Q: The target is a putative pterin-4-alpha-carbinolamine dehydratase.

Target sequence: MKDNQLVHLQQGNCKPCEGGVAPLKRNEFQPYLDAISGWNAVDEKKIEKDFKFKNFKEALAFVDKVGEIAEKEGHHPDMYLHGWNKVKLTLSTHAIGGLSINDFILAAKVDQQSTITTLT

Starting minibinder: GDLDILPAALFKDKDGNWVLKAFLKNYNEVIRIDLKELTKEEMKKDPDFKDKDYDEVMAFIKEMKKRYKLYSSPEEFVEVLKQ

A model of the two together, with the target as the first chain:
């Protein structure tokens, strides 16, 4: 169940949220949240994950890579580079004032990038 | 990468610290990078910076101040981008 949900998120495509769509409630988004690792829900309206890198250059490169994914999907996280080598990503769907499946699709794709660095 | 090509500018936060922000084509802020200037002594005491090279940190901040223009607000910068 968890691995099937993760694969579905990784293979998903972010789509614009149109008017009249309510944000996901806890019982609706919890299965998505359970499928991704290290993300935390905040106020049931956004999810956050903290990343730490060896140095500033790698933190900045991560921000650039996430930006490329976000441009392709048309859905963007807030990215906060702080403490020299730390990045906080925050995802929400501003148009609906809360969480949509797009937030979890993007989170899953971001996590794929952080695991790819070991394929050298 | 996208950071190199996104419009970006310098601002000061509510505490007077430098911050670099980058914006999407729709003018939403998407990236924030703290450029907090600490003295050498302050760095030694800071949990995030105590093990960092002071000259490297300060050289980067100096380069960002050279590369980007300071604006009084994101709204001012966005108005420049719209022109």

All structures and binding effects discussed here are computed, not measured.

The first candidate carries I31->M, D48->F and K52->R. Binder I31 rests against target V63 and M79, binder D48 meets target G83 and pairs with K86, and binder K52 lies on target W84. What happens?

A: Predicted binding is greatly reduced, so the starting design remains the current lead. The candidate cannot be placed reliably on the target, leaving no contacts to show which substitution is responsible.

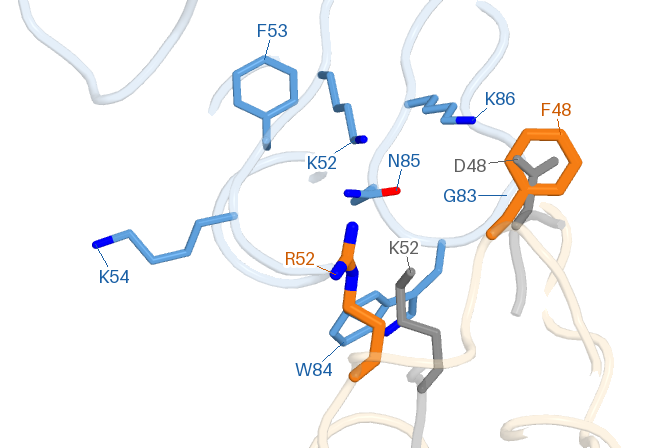
D48->F and K52->R near target G83, W84 and K86, with old side chains gray, new ones orange and target residues blue. Each close-up shows one of several predicted models, with close polar atoms joined by dashes; the text follows the consensus of the predictions, so the two can differ.

Q: What about L24->D, D34->E and F49->I? Binder L24 touches target H76, D34 hydrogen-bonds to target Y80 and L81, and F49 covers target G83 and W84.

A: Predicted binding is greatly improved, making this the current lead. D24 has no lasting contact, E34 keeps those bonds and reaches target H82, and I49 meets target W84 and N85. The binder shifts, bonding its D2 to target H76 and bringing its K36 and L38 to target W84, while D48 loses its salt bridge. The gain may reflect this overall repositioning.

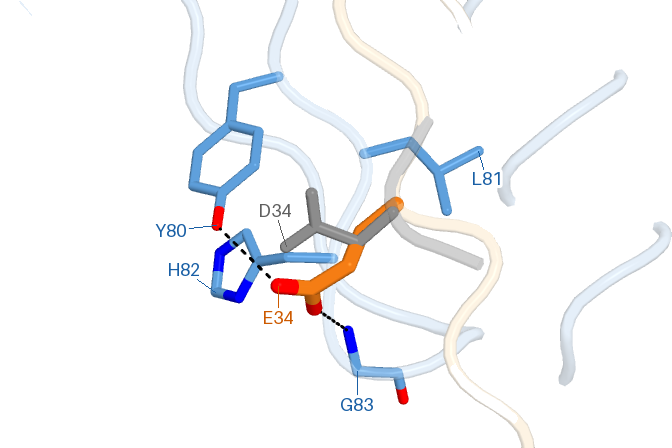
D34->E beside target Y80, L81 and H82.

Q: Binder N28 grazes target H94, K36 bonds through its backbone to target W84, and helical F60 sits against target F56 and L60. How do N28->S, K36->M and F60->I fare?

A: Together they are predicted to be neutral and are not kept. S28 loses touch, M36 retains the backbone bond while lying against target G83 and W84, and I60 meets target F56 and K57. Binder D46 loses its links to target K52 and N85, so gains and losses may cancel.

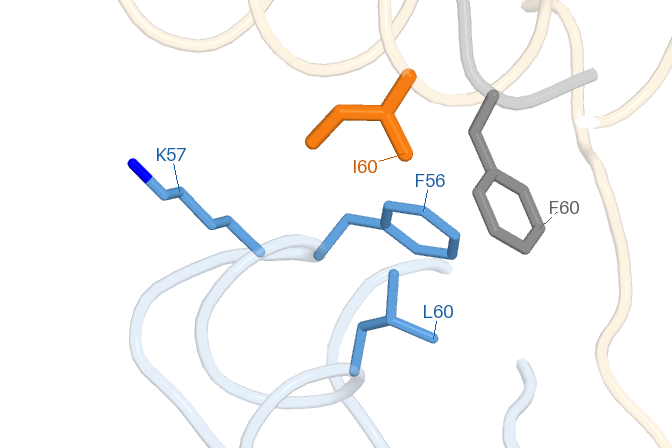
F60->I with target F56, K57 and L60.

Q: And N28->Y, I33->Y and E34->F? Binder N28 brushes target H94. In the binder's third strand, I33 leans on target L81, while E34 engages target Y80, L81 and H82.

A: These are predicted to diminish binding sharply, and the current lead stands. No dependable bound arrangement emerges. Neighboring aromatic rings might crowd the strand where it pairs with the target, but there are no contacts to confirm that.

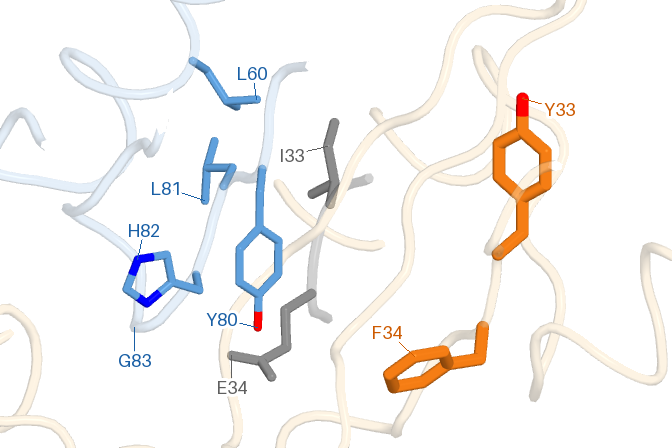
E34->F and I33->Y, overlaid on the current lead's pose, near target L60, Y80, L81 and H82.

Q: Next come R32->K, I49->R and F60->L. Binder R32 pairs its backbone with target M79 and L81 and lies along Y80. I49 touches target W84 and N85, and F60 target F56 and L60. What is the effect?

A: Predicted binding is unchanged, as is the current lead. K32 preserves the arginine's contacts, plausibly because backbone bonds need no particular side chain. R49 still reaches target W84, and L60 still reaches target F56.

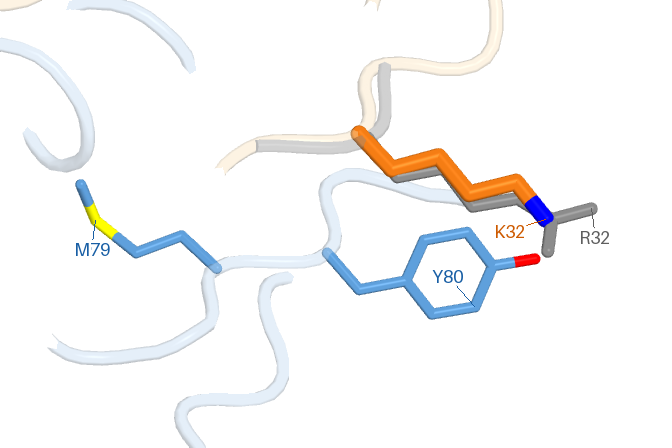
R32->K alongside target M79 and Y80.

Q: What do L6->Y and V30->Q do? Binder L6 skims target H76, while V30 rests on that histidine and pairs with the backbone of target M79.

A: The pair is predicted to be deleterious and is dropped. Y6 gains a hydrogen bond to target E71, and Q30 one to the backbone of target P77. However, binder D2 and D46 lose theirs to target H76 and N85. The new bonds may not repay those losses and the cost of taking polar groups out of water.

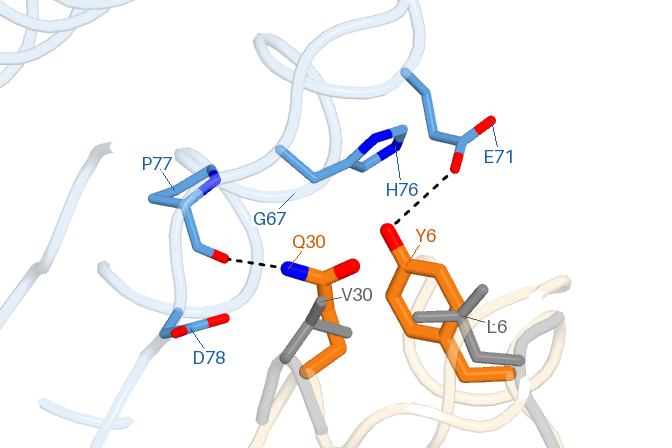
V30->Q and L6->Y near target E71, H76 and P77.

Q: How about K36->E, D48->L and F60->M? Binder K36 has its backbone bond to target W84, D48 now touches target K54, and F60 meets target F56 and L60.

A: Predicted binding is reduced, so none carries forward. L48 contacts target K52 and K54, and M60 target F56 and K57. E36 loses the backbone bond, and binder I49 also leaves target W84. A looser hold on that tryptophan may explain the decline.

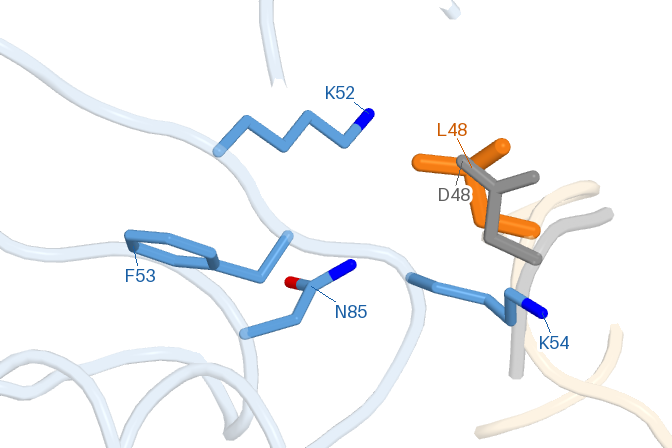
D48->L beside target K52 and K54.

Q: Binder D2, in a loop, touches target G67 and bonds to H76, close to the like charge of target E71. Helical V57 meets target F56 and W84. What follows from D2->I and V57->Y?

A: They are predicted to boost binding, and this candidate becomes the current lead. I2 lies along the target helix at V63, D64, G67 and E71, with a backbone bond to D64. Y57 keeps the valine's partners, and binder D53 gains target N55 and W84. Relief of charge repulsion and a larger aromatic surface could both help, though their shares cannot be separated.

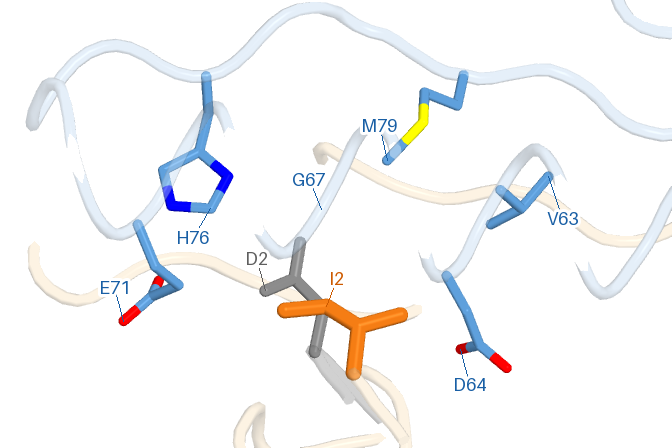
D2->I against target V63, D64, G67 and E71.

Q: What of L3->Q, R32->N and D46->P? Binder L3 lightly contacts target D64, R32 runs along target M79, Y80 and L81, and D46 forms a salt bridge with target K52.

A: This combination is predicted to diminish binding and is set aside. Q3 only grazes the target and N32 maintains the strand pairing, but P46 makes no stable contact. Losing the salt bridge may contribute, as may binder V30 slipping off target H76.

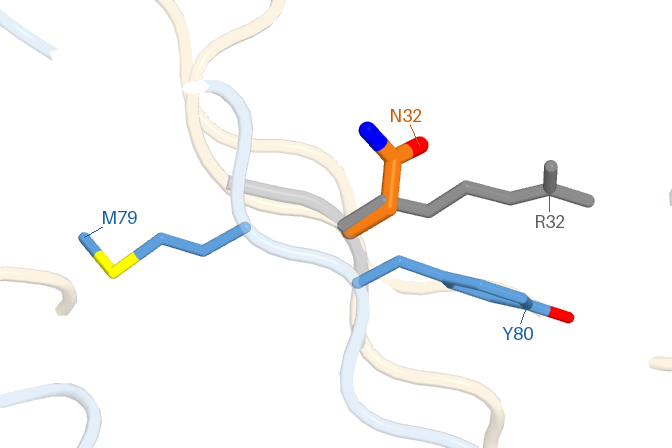
R32->N next to target M79 and Y80.

Q: Binder loop residues I5 and N28 have only glancing contact with target E71 and H94, respectively. Do I5->K and N28->L change anything?

A: Predicted binding is unchanged, and the current lead stays. Neither new residue holds onto the target, and K5 forms no steady salt bridge with target E71. Both positions appear peripheral.

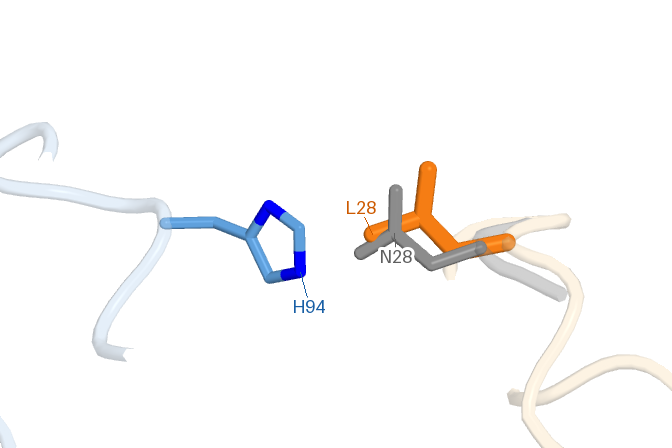
N28->L with target H94.

Q: In the binder's second helix, Y57 contacts target F56 and W84, and F60 contacts target F56 and L60. How do Y57->F and F60->L compare?

A: They are predicted to be neutral and are not adopted. F57 keeps the same aromatic partners, suggesting that the tyrosine hydroxyl is dispensable. Binder L60 meets target F56 and K57, so a smaller hydrophobic residue seems adequate there.

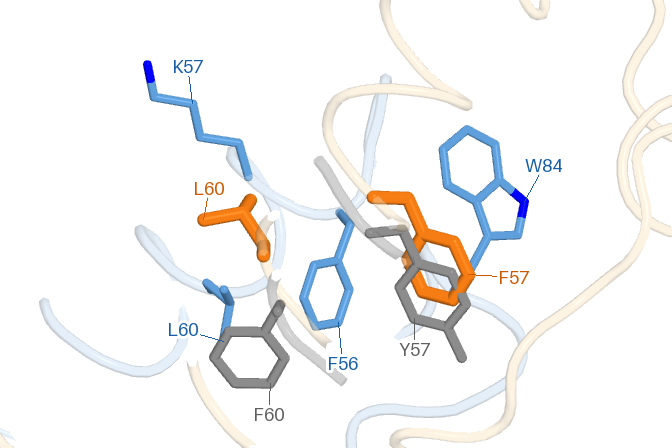
F60->L and Y57->F facing target F56, K57, L60 and W84.

Q: D24->L, E34->D and I49->F restore starting residues. Binder D24 now skims target H76, E34 engages target L81, H82 and G83, and I49 touches target W84. What is the result?

A: The set is predicted to be beneficial and gives the new current lead. L24 settles on target H76, D34 bonds to target Y80 and lies against it and H82, and F49 contacts target W84. Binder D46 also gains target W84 and N85. The opposite substitutions were strongly favored earlier, so their value may depend on the surroundings, which now include binder I2 and Y57.

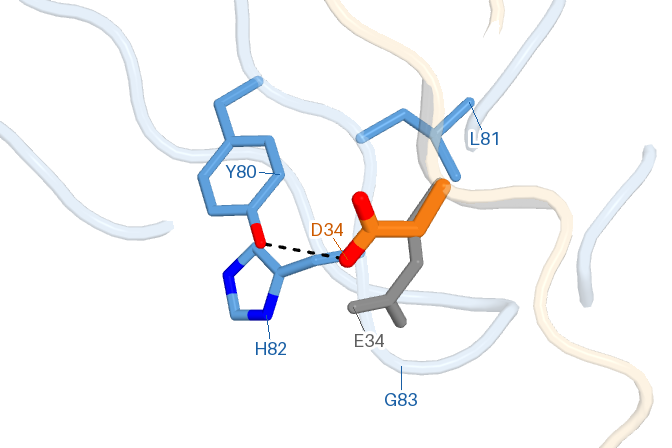
E34->D beside target Y80, L81 and H82.

Q: And E29->H with D34->T? Binder E29 just reaches target D78, while D34 hydrogen-bonds to target Y80 and contacts L81 and H82.

A: Predicted binding is reduced, leaving the current lead in place. H29 rests on target H76 and bonds to its backbone. T34 keeps target L81 and H82 but loses Y80. That loss may matter, although an earlier lead managed without the bond, and H29 could share the responsibility.

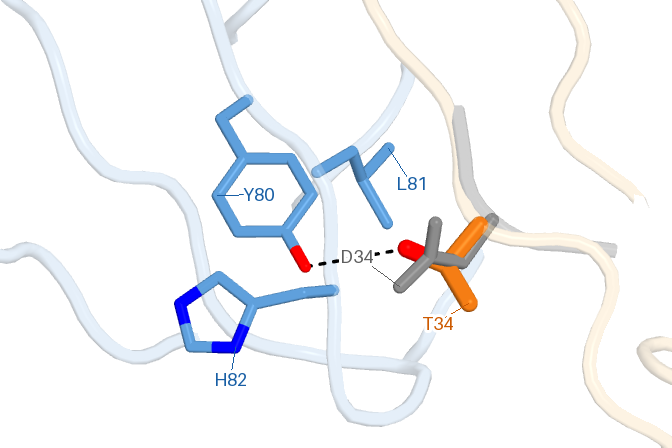
D34->T near target Y80, L81 and H82.

Q: Binder I2 lies against target G67 and E71 with a backbone bond to D64, L24 touches target H76, and I33 touches target L81. What happens with I2->K, L24->D and I33->F?

A: They are predicted to be deleterious and are not retained. K2 forms a salt bridge with target E71 but gives up the other helix contacts, D24 disengages, and F33 spreads across target L60, V63 and L81. The charge pair may be a poor trade for lost nonpolar contact, or the ring may fit awkwardly.

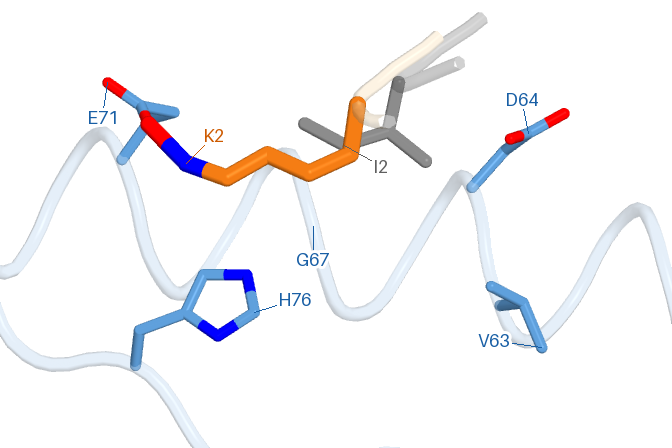
I2->K by target D64, G67 and E71.

Q: What about L24->H and D53->F, where binder L24 leans on target H76 and D53 on target W84?

A: Predicted binding is unchanged, so the current lead holds. H24 adds a hydrogen bond to target H76, and F53 extends to target K54 and N55 while keeping W84. The contacts do not explain why these additions bring no benefit.

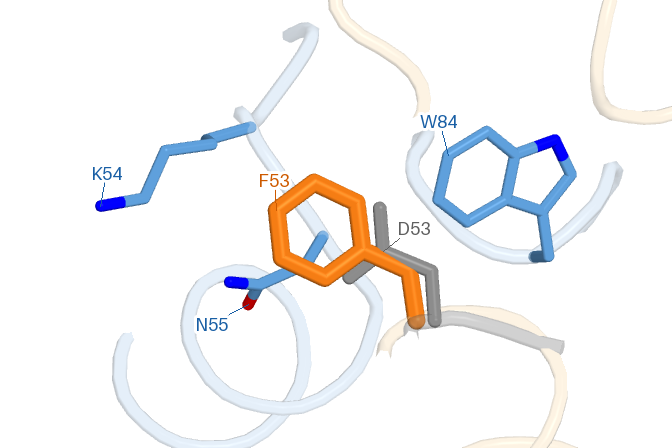
D53->F with target K54, N55 and W84.

Q: Binder M43, in the first helix, touches target W84, D48 brushes target K54, and F60 sits on target F56 and L60. How do M43->F, D48->E and F60->L perform?

A: The combination is predicted to be neutral and is left behind. F43 stays on target W84, E48 has no persistent partner, and L60 meets target F56 and K57. These hydrophobic exchanges probably preserve enough of the same surface.

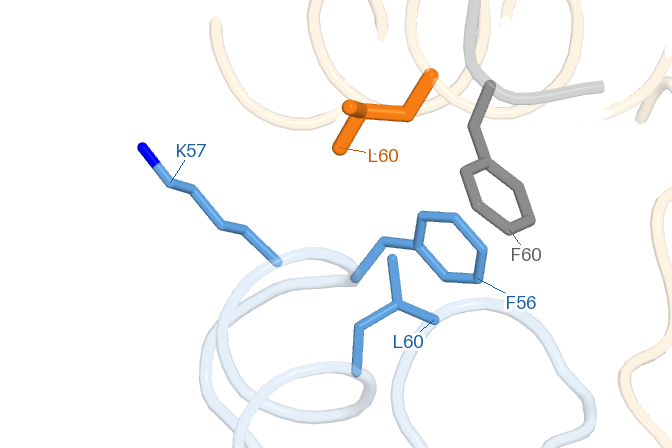
F60->L against target F56, K57 and L60.

Q: What do I2->E and D53->P do? Binder I2 engages target D64, G67 and E71, and helical D53 contacts target W84.

A: Predicted binding is greatly reduced, and neither is kept. E2 retains the backbone bond to target D64 but puts negative charge near target E71. P53 touches target N55 and W84, yet proline can strain a helix. Either effect, or both, could account for the drop.

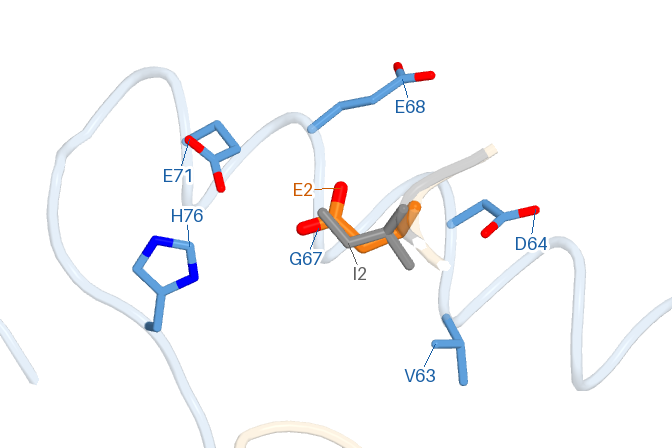
I2->E near target D64, G67 and E71.

Q: Which design ranks highest overall?

A: The one that differs from the start by D2->I and V57->Y, with greatly improved predicted binding and a confidently modelled interface.

Its sequence: GILDILPAALFKDKDGNWVLKAFLKNYNEVIRIDLKELTKEEMKKDPDFKDKDYDEYMAFIKEMKKRYKLYSSPEEFVEVLKQ

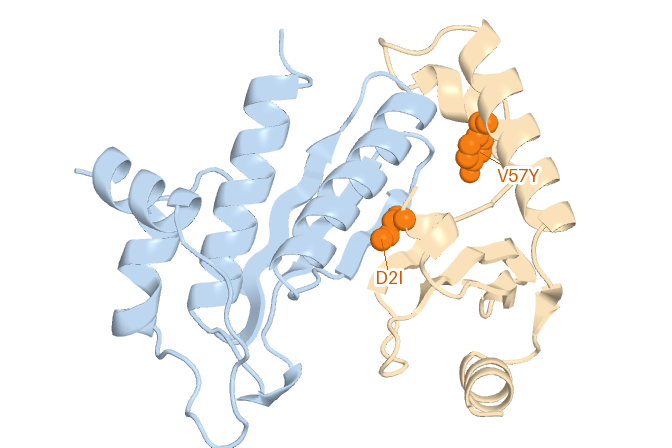
The whole final complex, with the target pale blue, the binder pale orange and the D2->I and V57->Y side chains as orange spheres.

Q: What does this target want from a binder?

A: The predictions favor a binder strand, residues 30 to 34, whose backbone pairs with target M79 and L81. Isoleucines at 31 and 33 supply nonpolar contact, and aspartate at 34 bonds to target Y80 in the best design. Nearby, binder position 24 can meet target H76 with leucine or histidine.

They also favor a hydrophobic residue at binder position 2 against the target helix, together with tyrosine or phenylalanine at 57 against target F56 and W84. Binder L38, M43 and F49 surround that tryptophan, position 60 accepts phenylalanine, leucine or isoleucine, and D46 links to target K52 and N85.

The cautions are inferences from grouped substitutions. In the binder, the predictions disfavor charge at position 2, especially an acid near target E71, along with aromatic bulk at 33, proline at 46 or 53, and changes that loosen the hold on target W84.